The target was a carbonate dehydratase from Bacillaceae, an enzyme that interconverts carbon dioxide and bicarbonate. Its site was a patch of strands and adjoining loops, approached by an antibody Fv. Every structure here was modelled, and every binding outcome was a prediction rather than a measurement.

Target: MKRKSNSNVPCPFISANPVTSFNPDSIFPTIDRTAFISPFASVIGDVKIHENVFVAPSASIRADEGTPFSIGTNTNIQDGVILHGLLNQYVSVDNAIYSIFIGNEVSIAHGAIIHGPCYIGDDCFVSFKSLVFNASVGSGTYISYNATVTNGVKIASNRFVPPVMK

Starting antibody: VH: EVQLVESGGGLVQPGGSLRLSCAASGFTYDDINSHWVRQAPGKGLEWVAYIRNSRGTTSYADSVKGRFTISADTSKNTAYLQMNSLRAEDTAVYYCARREMITINEPETIYWGQGTLVTVSS VL: DIQMTQSPSSLSASVGDRVTITCRASQSISDDLAWYQQKPGKAPKLLIYSASILQSGVPSRFSGSGSGTDFTLTISSLQPEDFATYYCQQHYDYPWTFGQGTKVEIK

Predicted starting complex, target first:
């Protein structure tokens, strides 16, 4: 679904990635017509956004270094969420390579940072201001606010990751 | 960390039935992509059956077609092998194996359980 | 089905020897070949997957090579704990198929 714009209406920024020495191919996002991309959000580069995805205002989804990203059906990405990925880093998902893979029915709450390489399975909840980077998160897992999930950690399905208290 | 635990083996008479279970823990990918492989006493490894639950795909070795049924319960992260019309030649240690389909900066790998003994004897 | 043929079926070697086991697939399997070690009464232990990738915790004296149809497992300096049966297995297509095994015995 393509959003109409005019000079007095805020709109999302949806663009191919710039050509750089580390990313010579310019690739435009693939966004399902049922997805909703809010004003002031940005979606840049090789990003596949599936059916009924919601992207809230001021979210930044930028596949201009680590690429590609996949965002599964019915996932919501709340205000101020950042998706970016490290160059030459990946997750392998059923023999396919991604910088960031986010499954179906995932909720990514305000201000979270999802930094590839990472995998987030179906039905996960990634709470406020949490970080997921260099990690894989099994389906149905709840990541508490302000949690840090990194360093190659593989979190099994249906787990609870507590907040950082110290 | 990652574990596969087989259960349900035992002694059964020819013509009988057993149900084997393979409970998985520590896997990130919740689609059950599981194999059963058996080893008769003093023999090599023989693939028996395969399931990929998300795709509804099953496959069987010719030696067990029509007698064995593989299934899975994603909510329990468990694969099952229903063995009917058992014969003496089905006597073996039965292993489950599961491919880890999600990796970070490395190729995908394979995990094995410790096996469960099935003895078919009159 | 993809047939896997191992050679030799058995061998005798001394501690310190270089041991080579080969595996041939009936069709190209790219690099989707695994090697297992099995000791009596134990489950198979994965040594090598994707033809050449060493599983975590496996000693560096084990190495794998090959692509397509011809694959090799090498033990650079045989140790007493390496007395076992070795299997190759293709993970390219279903059904998974195994070589018949190679028994490595102490001379």
């Amino acid at each position: 679904m393509k959003r109409k714009s005019n000079s007095n209406v805020p709109c999302p920024f949806i663009s191919a990635n710039p050509v750089t020495s580390f990313n010579p191919d310019s690739i435009f996002p693939t966004i399902d017509r049922t997805a909703f991309i809010s004003p002031f959000a940005s979606v840049i580069g090789d990003v596949k956004i599936h059916e009924n995805v919601f992207v809230a205002p001021s979210a930044s989804i930028r596949a201009d270094e680590g690429t590609p990203f996949s965002i599964g059906t019915n996932t919501n990405i709340q205000d101020g969420v950042i998706l970016h990925g490290l160059l030459n880093q990946y997750v392998s998902v059923d023999n396919a390579i991604y910088s960031i893979f986010i499954g179906n029915e995932v909720s990514i709450a305000h201000g979270a940072i999802i930094h590839g390489p990472c995998y987030i399975g179906d039905d996960c909840f990634v709470s406020f201001k949490s970080l997921v980077f260099n990690a894989s998160v099994g389906s149905g897992t709840y990541i508490s606010y302000n949690a840090t999930v990194t360093n190659g950690v593989k979190i099994a399905s249906n787990r609870f990751v507590p907040p950082v208290m110290k | 960390e990652v574990q596969l635990v087989e259960s349900g083996g035992g002694l059964v008479q020819p013509g009988g039935s057993l149900r084997l279970s393979c409970a998985a823990s520590g896997f990130t990918y919740d689609d059950i992509n599981s194999h059963w492989v058996r080893q008769a006493p003093g023999k090599g490894l023989e693939w028996v059956a395969y399931i990929r639950n998300s795709r509804g795909t099953t496959s069987y070795a010719d030696s067990v077609k029509g007698r064995f049924t593989i299934s899975a319960d994603t909510s329990k992260n468990t694969a099952y092998l229903q063995m009917n019309s058992l014969r003496a030649e089905d006597t073996a240690v039965y292993y489950c194996a599961r491919r880890e389909m999600i990796t970070i900066n490395e190729p995908e790998t394979i995990y094995w359980g410790q096996g469960t003994l099935v003895t078919v004897s009159s | 089905d993809i047939q896997m043929t191992q050679s030799p079926s058995s061998l005798s070697a001394s501690v310190g020897d270089r041991v080579t086991i080969t595996c041939r697939a009936s069709q190209s399997i790219s690099d989707d070949l695994a090697w297992y070690q099995q000791k009596p009464g134990k489950a198979p232990k994965l040594l090598i997957y994707s033809a050449s990738i060493l599983q975590s915790g496996v000693p560096s004296r084990f190495s794998g090579s090959g692509s397509g149809t011809d694959f090799t497992l090498t033990i650079s300096s045989l140790q007493p704990e390496d007395f076992a049966t070795y299997y190759c297995q293709q993970h390219y297509d279903y059904p998974w198929t195994f070589g018949q095994g190679t028994k490595v015995e102490i001379k």

Numbering runs sequentially along each chain. Antibody residues are labelled heavy or light, and all others belong to the target.

At the start, the third heavy-chain binding loop, CDR-H3, formed backbone-to-backbone hydrogen bonds with target Tyr90, Ser92 and Asp94, while heavy Ile102 rested against Tyr119. Each mutant was built on the best design so far, called the template.

## Mutant 1: CDR-H3

Following heavy p.Arg99His + p.Ile102Val + p.Glu108Thr, predicted affinity increased, and this mutant became the template. Heavy Val102 stayed against target Tyr119 and added a backbone hydrogen bond to Lys154. Heavy His99 lost the arginine's bond to Asn95, while the shorter heavy Thr108 held Ser92 but released Asp94 and Asn95. The antibody shifted, and heavy Asn33 and heavy Tyr50 bonded to Asp94, so the benefit may have come from reseating as a whole.

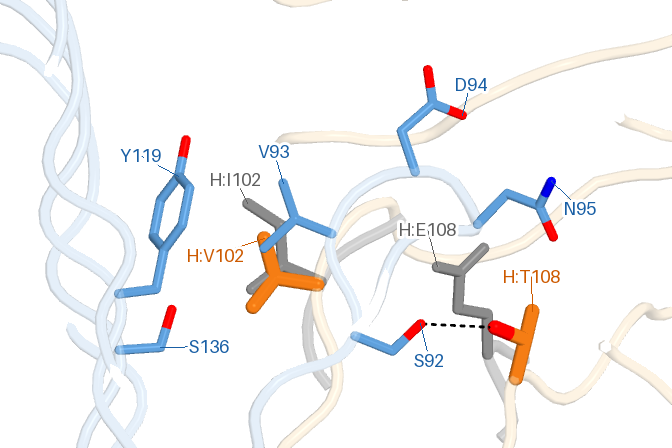
Heavy p.Glu108Thr + p.Ile102Val near target Ser92, Asp94 and Tyr119, with old side chains gray, new ones orange and target residues blue. Dashes in these pictures mark polar contacts in a single prediction; some don't hold up in repeat predictions, and the text doesn't count them.

## Mutant 2: CDR-H1 and H3

With heavy p.Asn33His + p.Val102Thr + p.Asn105Phe in place, modelled engagement was far worse than the template's. No reliable binding arrangement emerged. Heavy Asn33 had bonded to target Asp94, heavy Val102 had lain against Tyr119, and heavy Asn105 had bonded to Gln89 and Tyr90. Phenylalanine cannot replace an amide's hydrogen bonds, which offered one possible explanation.

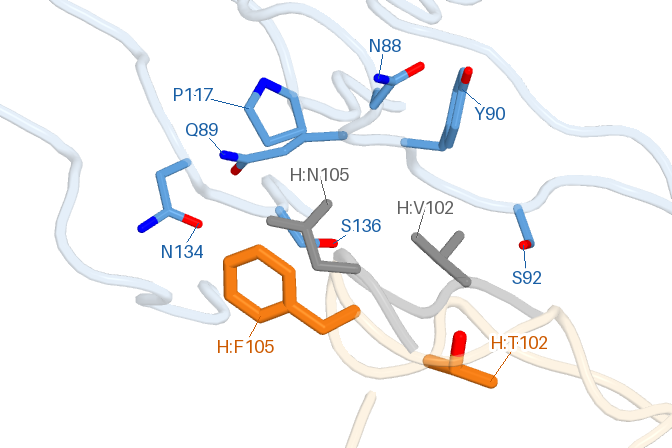
Heavy p.Asn105Phe + p.Val102Thr with target Gln89, Tyr90 and Ser92.

## Mutant 3: CDR-H1 and H3

The heavy p.Asp30Gly + p.Glu100Asp + p.Thr103Phe mutant's predicted engagement faded sharply, and its placement was uncertain. In the template, heavy Asp30 bonded to target Ser157, heavy Glu100 formed a salt bridge with Lys154, and heavy Thr103 paired backbones with Ser92. Removing one acid and shortening another may have undone those polar anchors.

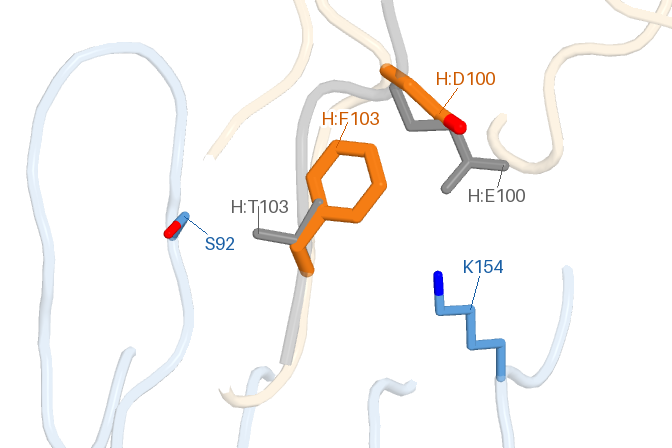
Heavy p.Thr103Phe + p.Glu100Asp with target Ser92 and Lys154.

## Mutant 4: CDR-H2, H3 and L2

Carrying heavy p.Ser54Gly + p.Met101Tyr + light p.Ile53Tyr, the antibody was predicted to associate more readily and became the template. Heavy Tyr101 kept methionine's contacts with target Val93, Asp94 and Tyr119, and light Tyr53 newly reached Ile97. Heavy position 54 made no lasting contact either way. The rings plausibly covered these largely nonpolar surfaces better, although heavy Tyr50 lost its bond to Asp94.

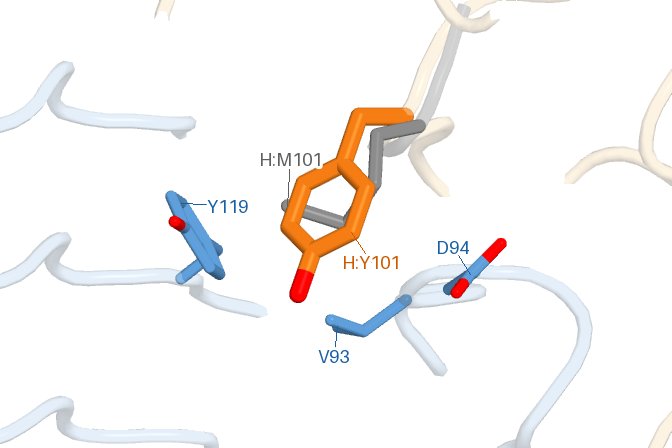
Heavy p.Met101Tyr with target Val93, Asp94 and Tyr119.

## Mutant 5: CDR-H2 and H3

After heavy p.Arg52Leu + p.Thr103Asn + p.Glu106Tyr, the antibody was expected to bind far more loosely, and it could not be placed reliably. Heavy Arg52 had only grazed target Tyr119, while heavy Thr103 and heavy Glu106 had used their backbones to bond to Ser92 and Tyr90. Those contacts did not explain so large a loss.

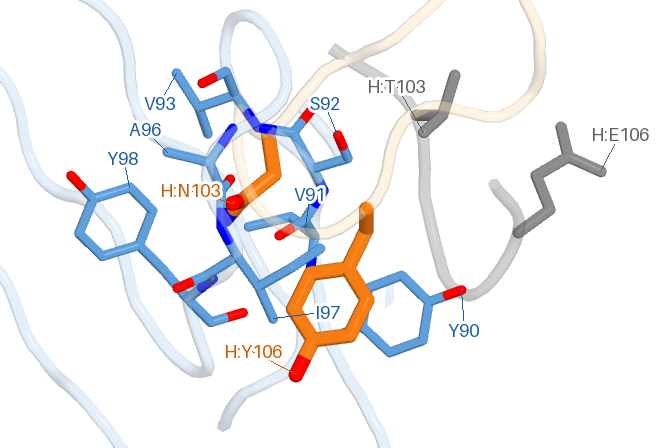
Heavy p.Thr103Asn + p.Glu106Tyr laid onto the template's pose, near target Tyr90, Val91 and Ser92.

## Mutant 6: CDR-H3, L2 and L3

Following heavy p.Ile104Ser + light p.Tyr53Leu + p.Tyr94Asn, computed affinity fell steeply, leaving no trustworthy complex. Heavy Ile104 had nestled among target Val91, Pro117, Ala135, Ser136 and Gly152, a mostly nonpolar patch that small, polar serine would probably fill poorly. The light-chain tyrosines that had leaned on Ile97 and brushed Asp94 were also gone.

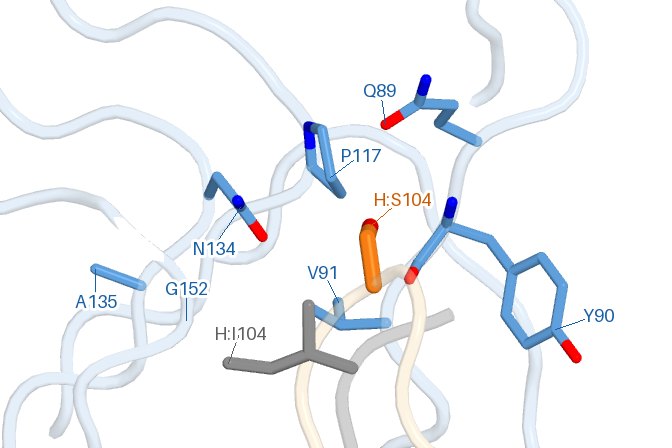
Heavy p.Ile104Ser laid onto the template's pose, near target Val91, Pro117 and Ala135.

## Mutant 7: CDR-H1 and H3

With heavy p.Asn33Val + p.Ile110Glu, the target was predicted to be engaged better, and both mutations were kept. Heavy Val33 gave up asparagine's hydrogen bond to target Asp94, but heavy His99 gained one. Heavy position 110 had no stable contact before or after. The exchange of partners may have helped, though the contacts gave no clear reason.

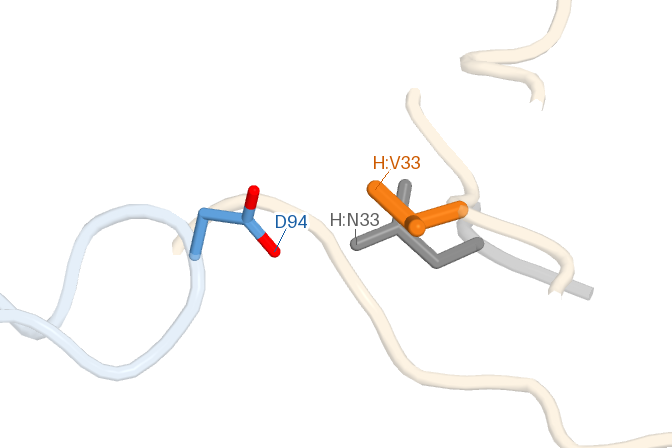
Heavy p.Asn33Val beside target Asp94.

## Mutant 8: CDR-H1 and H3

The heavy p.Tyr29Lys + p.Val33Lys + p.Val102Ala mutant's modelled engagement weakened greatly. The antibody sat differently, with heavy Ala102 against target Ser92 instead of Tyr119. Neither lysine found a steady partner, whereas heavy Tyr29 had rested on Lys154. Lost packing and charge repulsion near Lys154 could both have contributed.

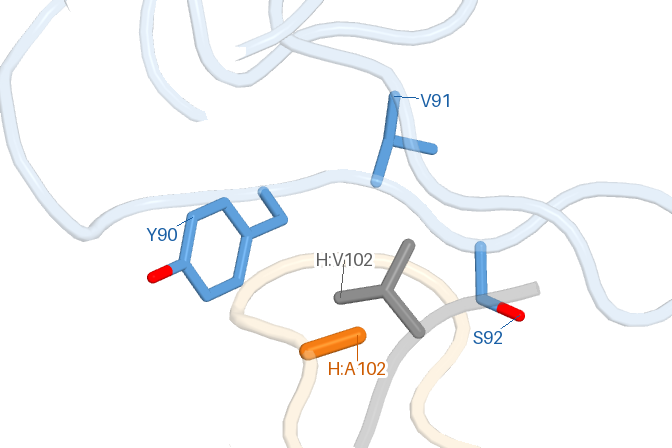
Heavy p.Val102Ala near target Tyr90, Val91 and Ser92, with the template laid onto the mutant's pose.

## Mutant 9: CDR-H3 and L2

Bearing heavy p.Val102Leu + p.Ile104Leu + light p.Ser50Gly, the antibody was predicted to associate less readily than the template. Heavy Leu102 retained target Tyr119 but lost the backbone bond to Lys154, and heavy Leu104 lost Val91 and Ser136. Light position 50 stayed marginal. Since both heavy positions remained hydrophobic, shape may have mattered: valine and isoleucine branch closer to the backbone than leucine.

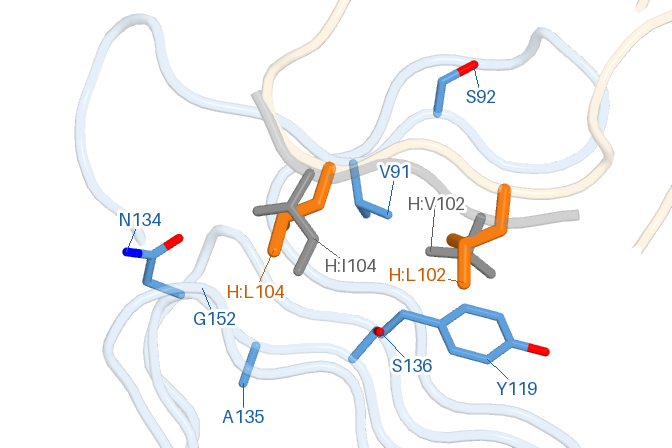
Heavy p.Ile104Leu + p.Val102Leu with target Val91, Tyr119 and Ala135.

## Mutant 10: CDR-H2, H3 and L3

After heavy p.Arg52Leu + p.Ile104Val + light p.Trp96Phe, predicted binding was far looser, with no dependable structure. Leucine could not supply heavy Arg52's hydrogen bond to target Tyr119. The other mutations trimmed side chains beside Val91 and Asp94, respectively. Heavy p.Arg52Leu also appeared in mutant 5, making it a suspect, though an unproven one.

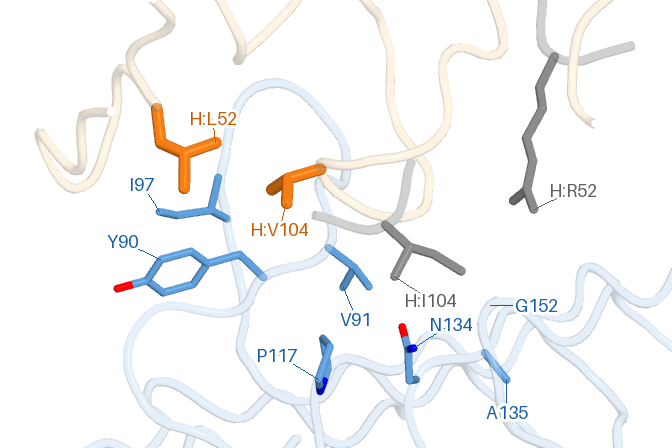
Heavy p.Ile104Val + p.Arg52Leu with target Val91, Pro117 and Ala135.

## Mutant 11: the light chain

Following light p.Ser30Asp + p.Tyr49Trp + p.His91Thr, predicted affinity rose, giving a new template. At light framework position 49, tyrosine had met target Asn95 and Ile97, whereas tryptophan spanned Tyr90, Ser92 and Ile97. Its broader ring plausibly suited that surface. Light Thr91 largely withdrew from Asn95, which light Trp96 now contacted, and light position 30 remained without a partner.

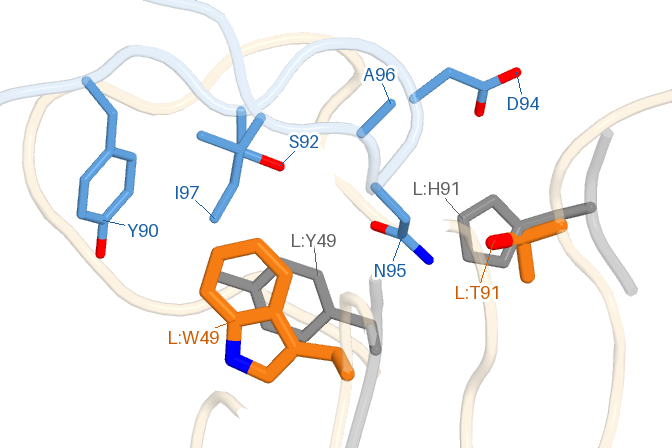
Light p.Tyr49Trp + p.His91Thr with target Tyr90, Ser92, Asn95 and Ile97.

## Mutant 12: CDR-H3 and L1

With heavy p.His99Gly + p.Ile104Val + light p.Asp32Asn in place, modelled engagement improved, and this became the template. Heavy Gly99 lost histidine's bond to target Asp94, while heavy Tyr50 regained its own. Heavy Val104 kept Val91, Ala135 and Ser136, trading Pro117 and Gly152 for Asn134. Light Asn32 only skimmed Asn95 and Ala96. Valine therefore seemed unlikely to explain mutant 10 by itself.

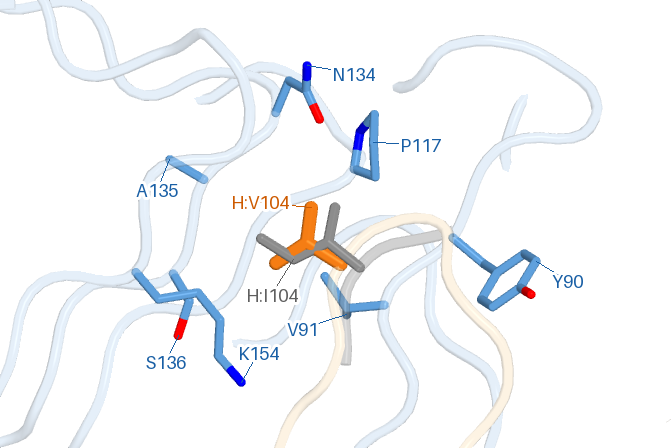
Heavy p.Ile104Val with target Val91, Asn134, Ala135 and Ser136.

## Mutant 13: CDR-H1, H3 and L3

For heavy p.Asp30Ala + p.Val102Leu + light p.Tyr94Arg, predicted engagement dropped sharply, and no convincing complex formed. Heavy Asp30 had hydrogen-bonded to target Ser157, and light Tyr94 to Asp94. Disturbing these bonds may have compounded a poor fit of leucine beside Tyr119, as suspected in mutant 9.

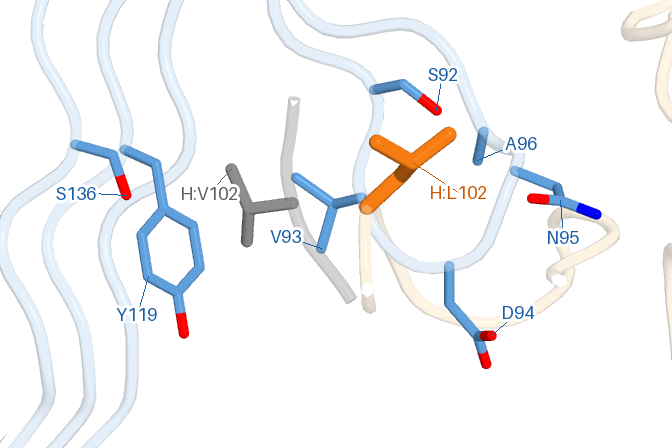
Heavy p.Val102Leu laid onto the template's pose, near target Val93, Asp94 and Tyr119.

## Mutant 14: CDR-H1 and H3

The heavy p.Tyr29Glu + p.Asn105Glu + p.Glu110Ala mutant was expected to associate far less readily. Heavy Glu105 lost all of asparagine's bonds to target Gln89 and Tyr90, and heavy Glu29 lost tyrosine's bond to Ser136 and scarcely reached Lys154. Heavy Ala110 gave up only a glancing contact with Asn95. Fraying at one end of the backbone pairing probably contributed.

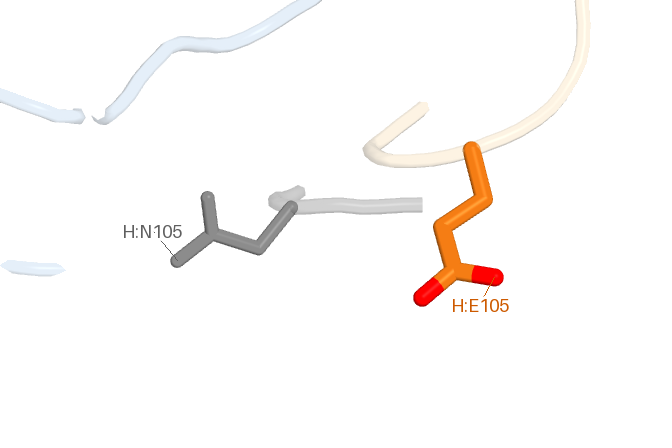
Heavy p.Asn105Glu with the template laid onto the mutant's pose and no target residue near enough to draw.

## Mutant 15: CDR-H3, L1 and L2

After heavy p.Thr108Glu + light p.Asp30Asn + p.Tyr53Val, computed binding was looser than the template's. Heavy Glu108 bonded to target Ser92 instead of Asn95, and light position 30 stayed out of contact. Light Val53 hardly reached Tyr90 and Ile97, which tyrosine had covered. That gap may have been costly, along with lost CDR-H3 backbone bonds to Lys154 and Tyr90.

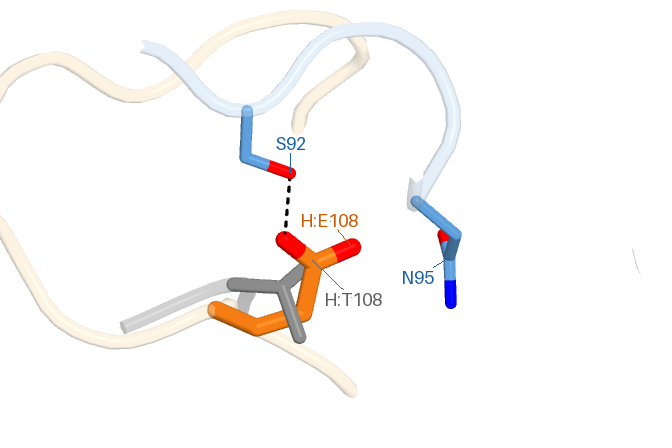
Heavy p.Thr108Glu with target Ser92 and Asn95.

## Mutant 16: CDR-H1 and H3

Following heavy p.Tyr29Gln + p.Tyr101Lys + p.Val104Phe, predicted affinity decreased greatly. Heavy Lys101 gained a salt bridge to target Asp94, and heavy Phe104 added Pro117. However, heavy Gln29 lost Ser136 and Lys154, and heavy Glu100's bridge to Lys154 broke. The new contacts apparently could not compensate.

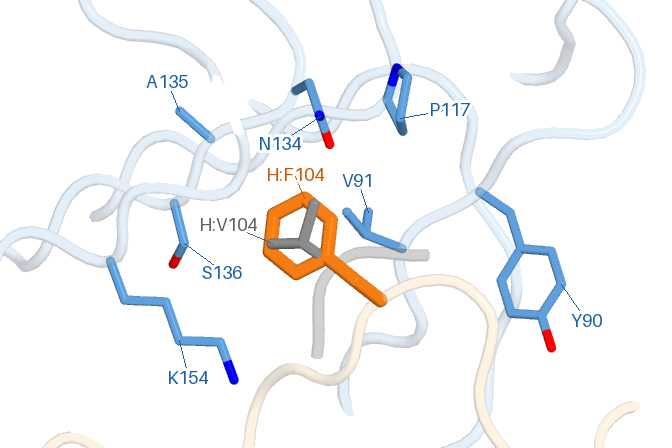
Heavy p.Val104Phe with target Val91, Pro117 and Ala135.

## Mutant 17: CDR-H1 and H3

With heavy p.Asp31Ser + p.Tyr101Ile, modelled engagement was far worse than the template's. Heavy Ile101 kept the backbone bond to target Asp94 but lost the ring's packing against Val93, Asp94 and Tyr119. Heavy Arg52 also left Tyr119 for Asp94. Heavy position 31 merely swapped one faint contact for another, so the missing ring seemed the likelier cause.

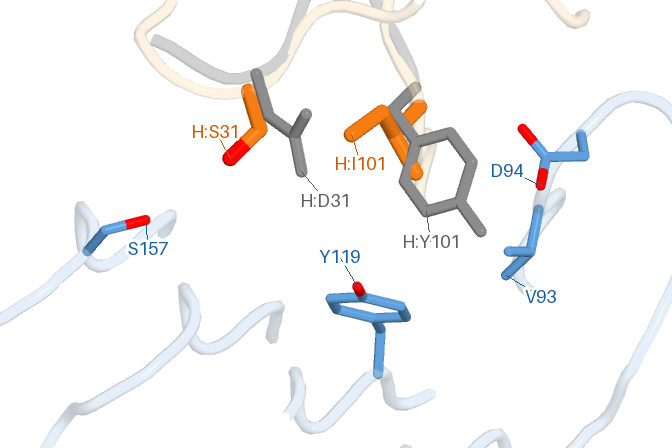
Heavy p.Tyr101Ile + p.Asp31Ser with target Val93, Asp94, Tyr119 and Ser157.

## The resulting design

Mutant 12 was the best overall, accumulating the changes from mutants 1, 4, 7, 11 and 12. It was predicted to bind far better than the starting antibody, with a confidently modelled interface.

Final antibody: VH: EVQLVESGGGLVQPGGSLRLSCAASGFTYDDIVSHWVRQAPGKGLEWVAYIRNGRGTTSYADSVKGRFTISADTSKNTAYLQMNSLRAEDTAVYYCARGEYVTVNEPTTEYWGQGTLVTVSS VL: DIQMTQSPSSLSASVGDRVTITCRASQSIDDNLAWYQQKPGKAPKLLIWSASYLQSGVPSRFSGSGSGTDFTLTISSLQPEDFATYYCQQTYDYPWTFGQGTKVEIK

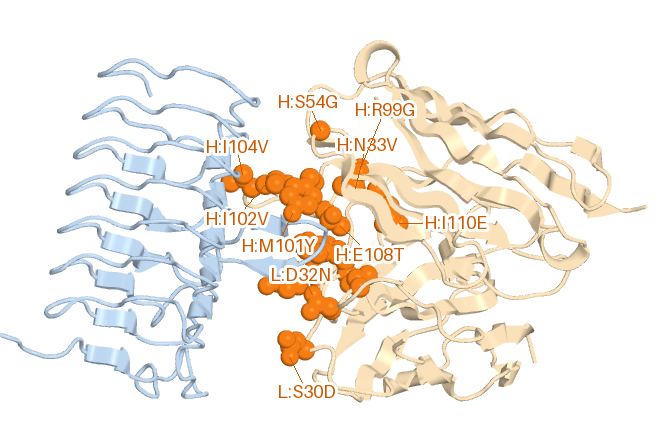
The final complex, with the target pale blue, the antibody pale orange and side chains that differ from the start as orange spheres.

## What the predictions favored

Mutations always came in groups, so preferences at single positions remained inferences. The predictions favored a CDR-H3 whose backbone paired with target Asp94, Ser92 and Tyr90 through heavy positions 101, 103 and 105. Its preferred side chains were aromatic heavy Tyr101 over Val93 and Tyr119, compact heavy Val102 against Tyr119, valine or isoleucine at heavy 104 beside Val91 and Ala135, and the amide of heavy Asn105 at Gln89.

Around that core, they favored broad rings at light 49 and light 53 over Tyr90 and Ile97, and tyrosines at heavy 50 and light 94 bonding to Asp94. Heavy Tyr29 and acidic heavy Glu100 held Lys154, heavy Asp30 held Ser157, and arginines at heavy 52 and heavy 55 met Tyr119 and Asp122.

They disfavored combinations that put leucine at heavy 52 or heavy 102, replaced heavy Asp30, heavy Thr103 or heavy Asn105, or removed the rings at heavy 29, heavy 101 or light 53, even when a new salt bridge appeared in exchange.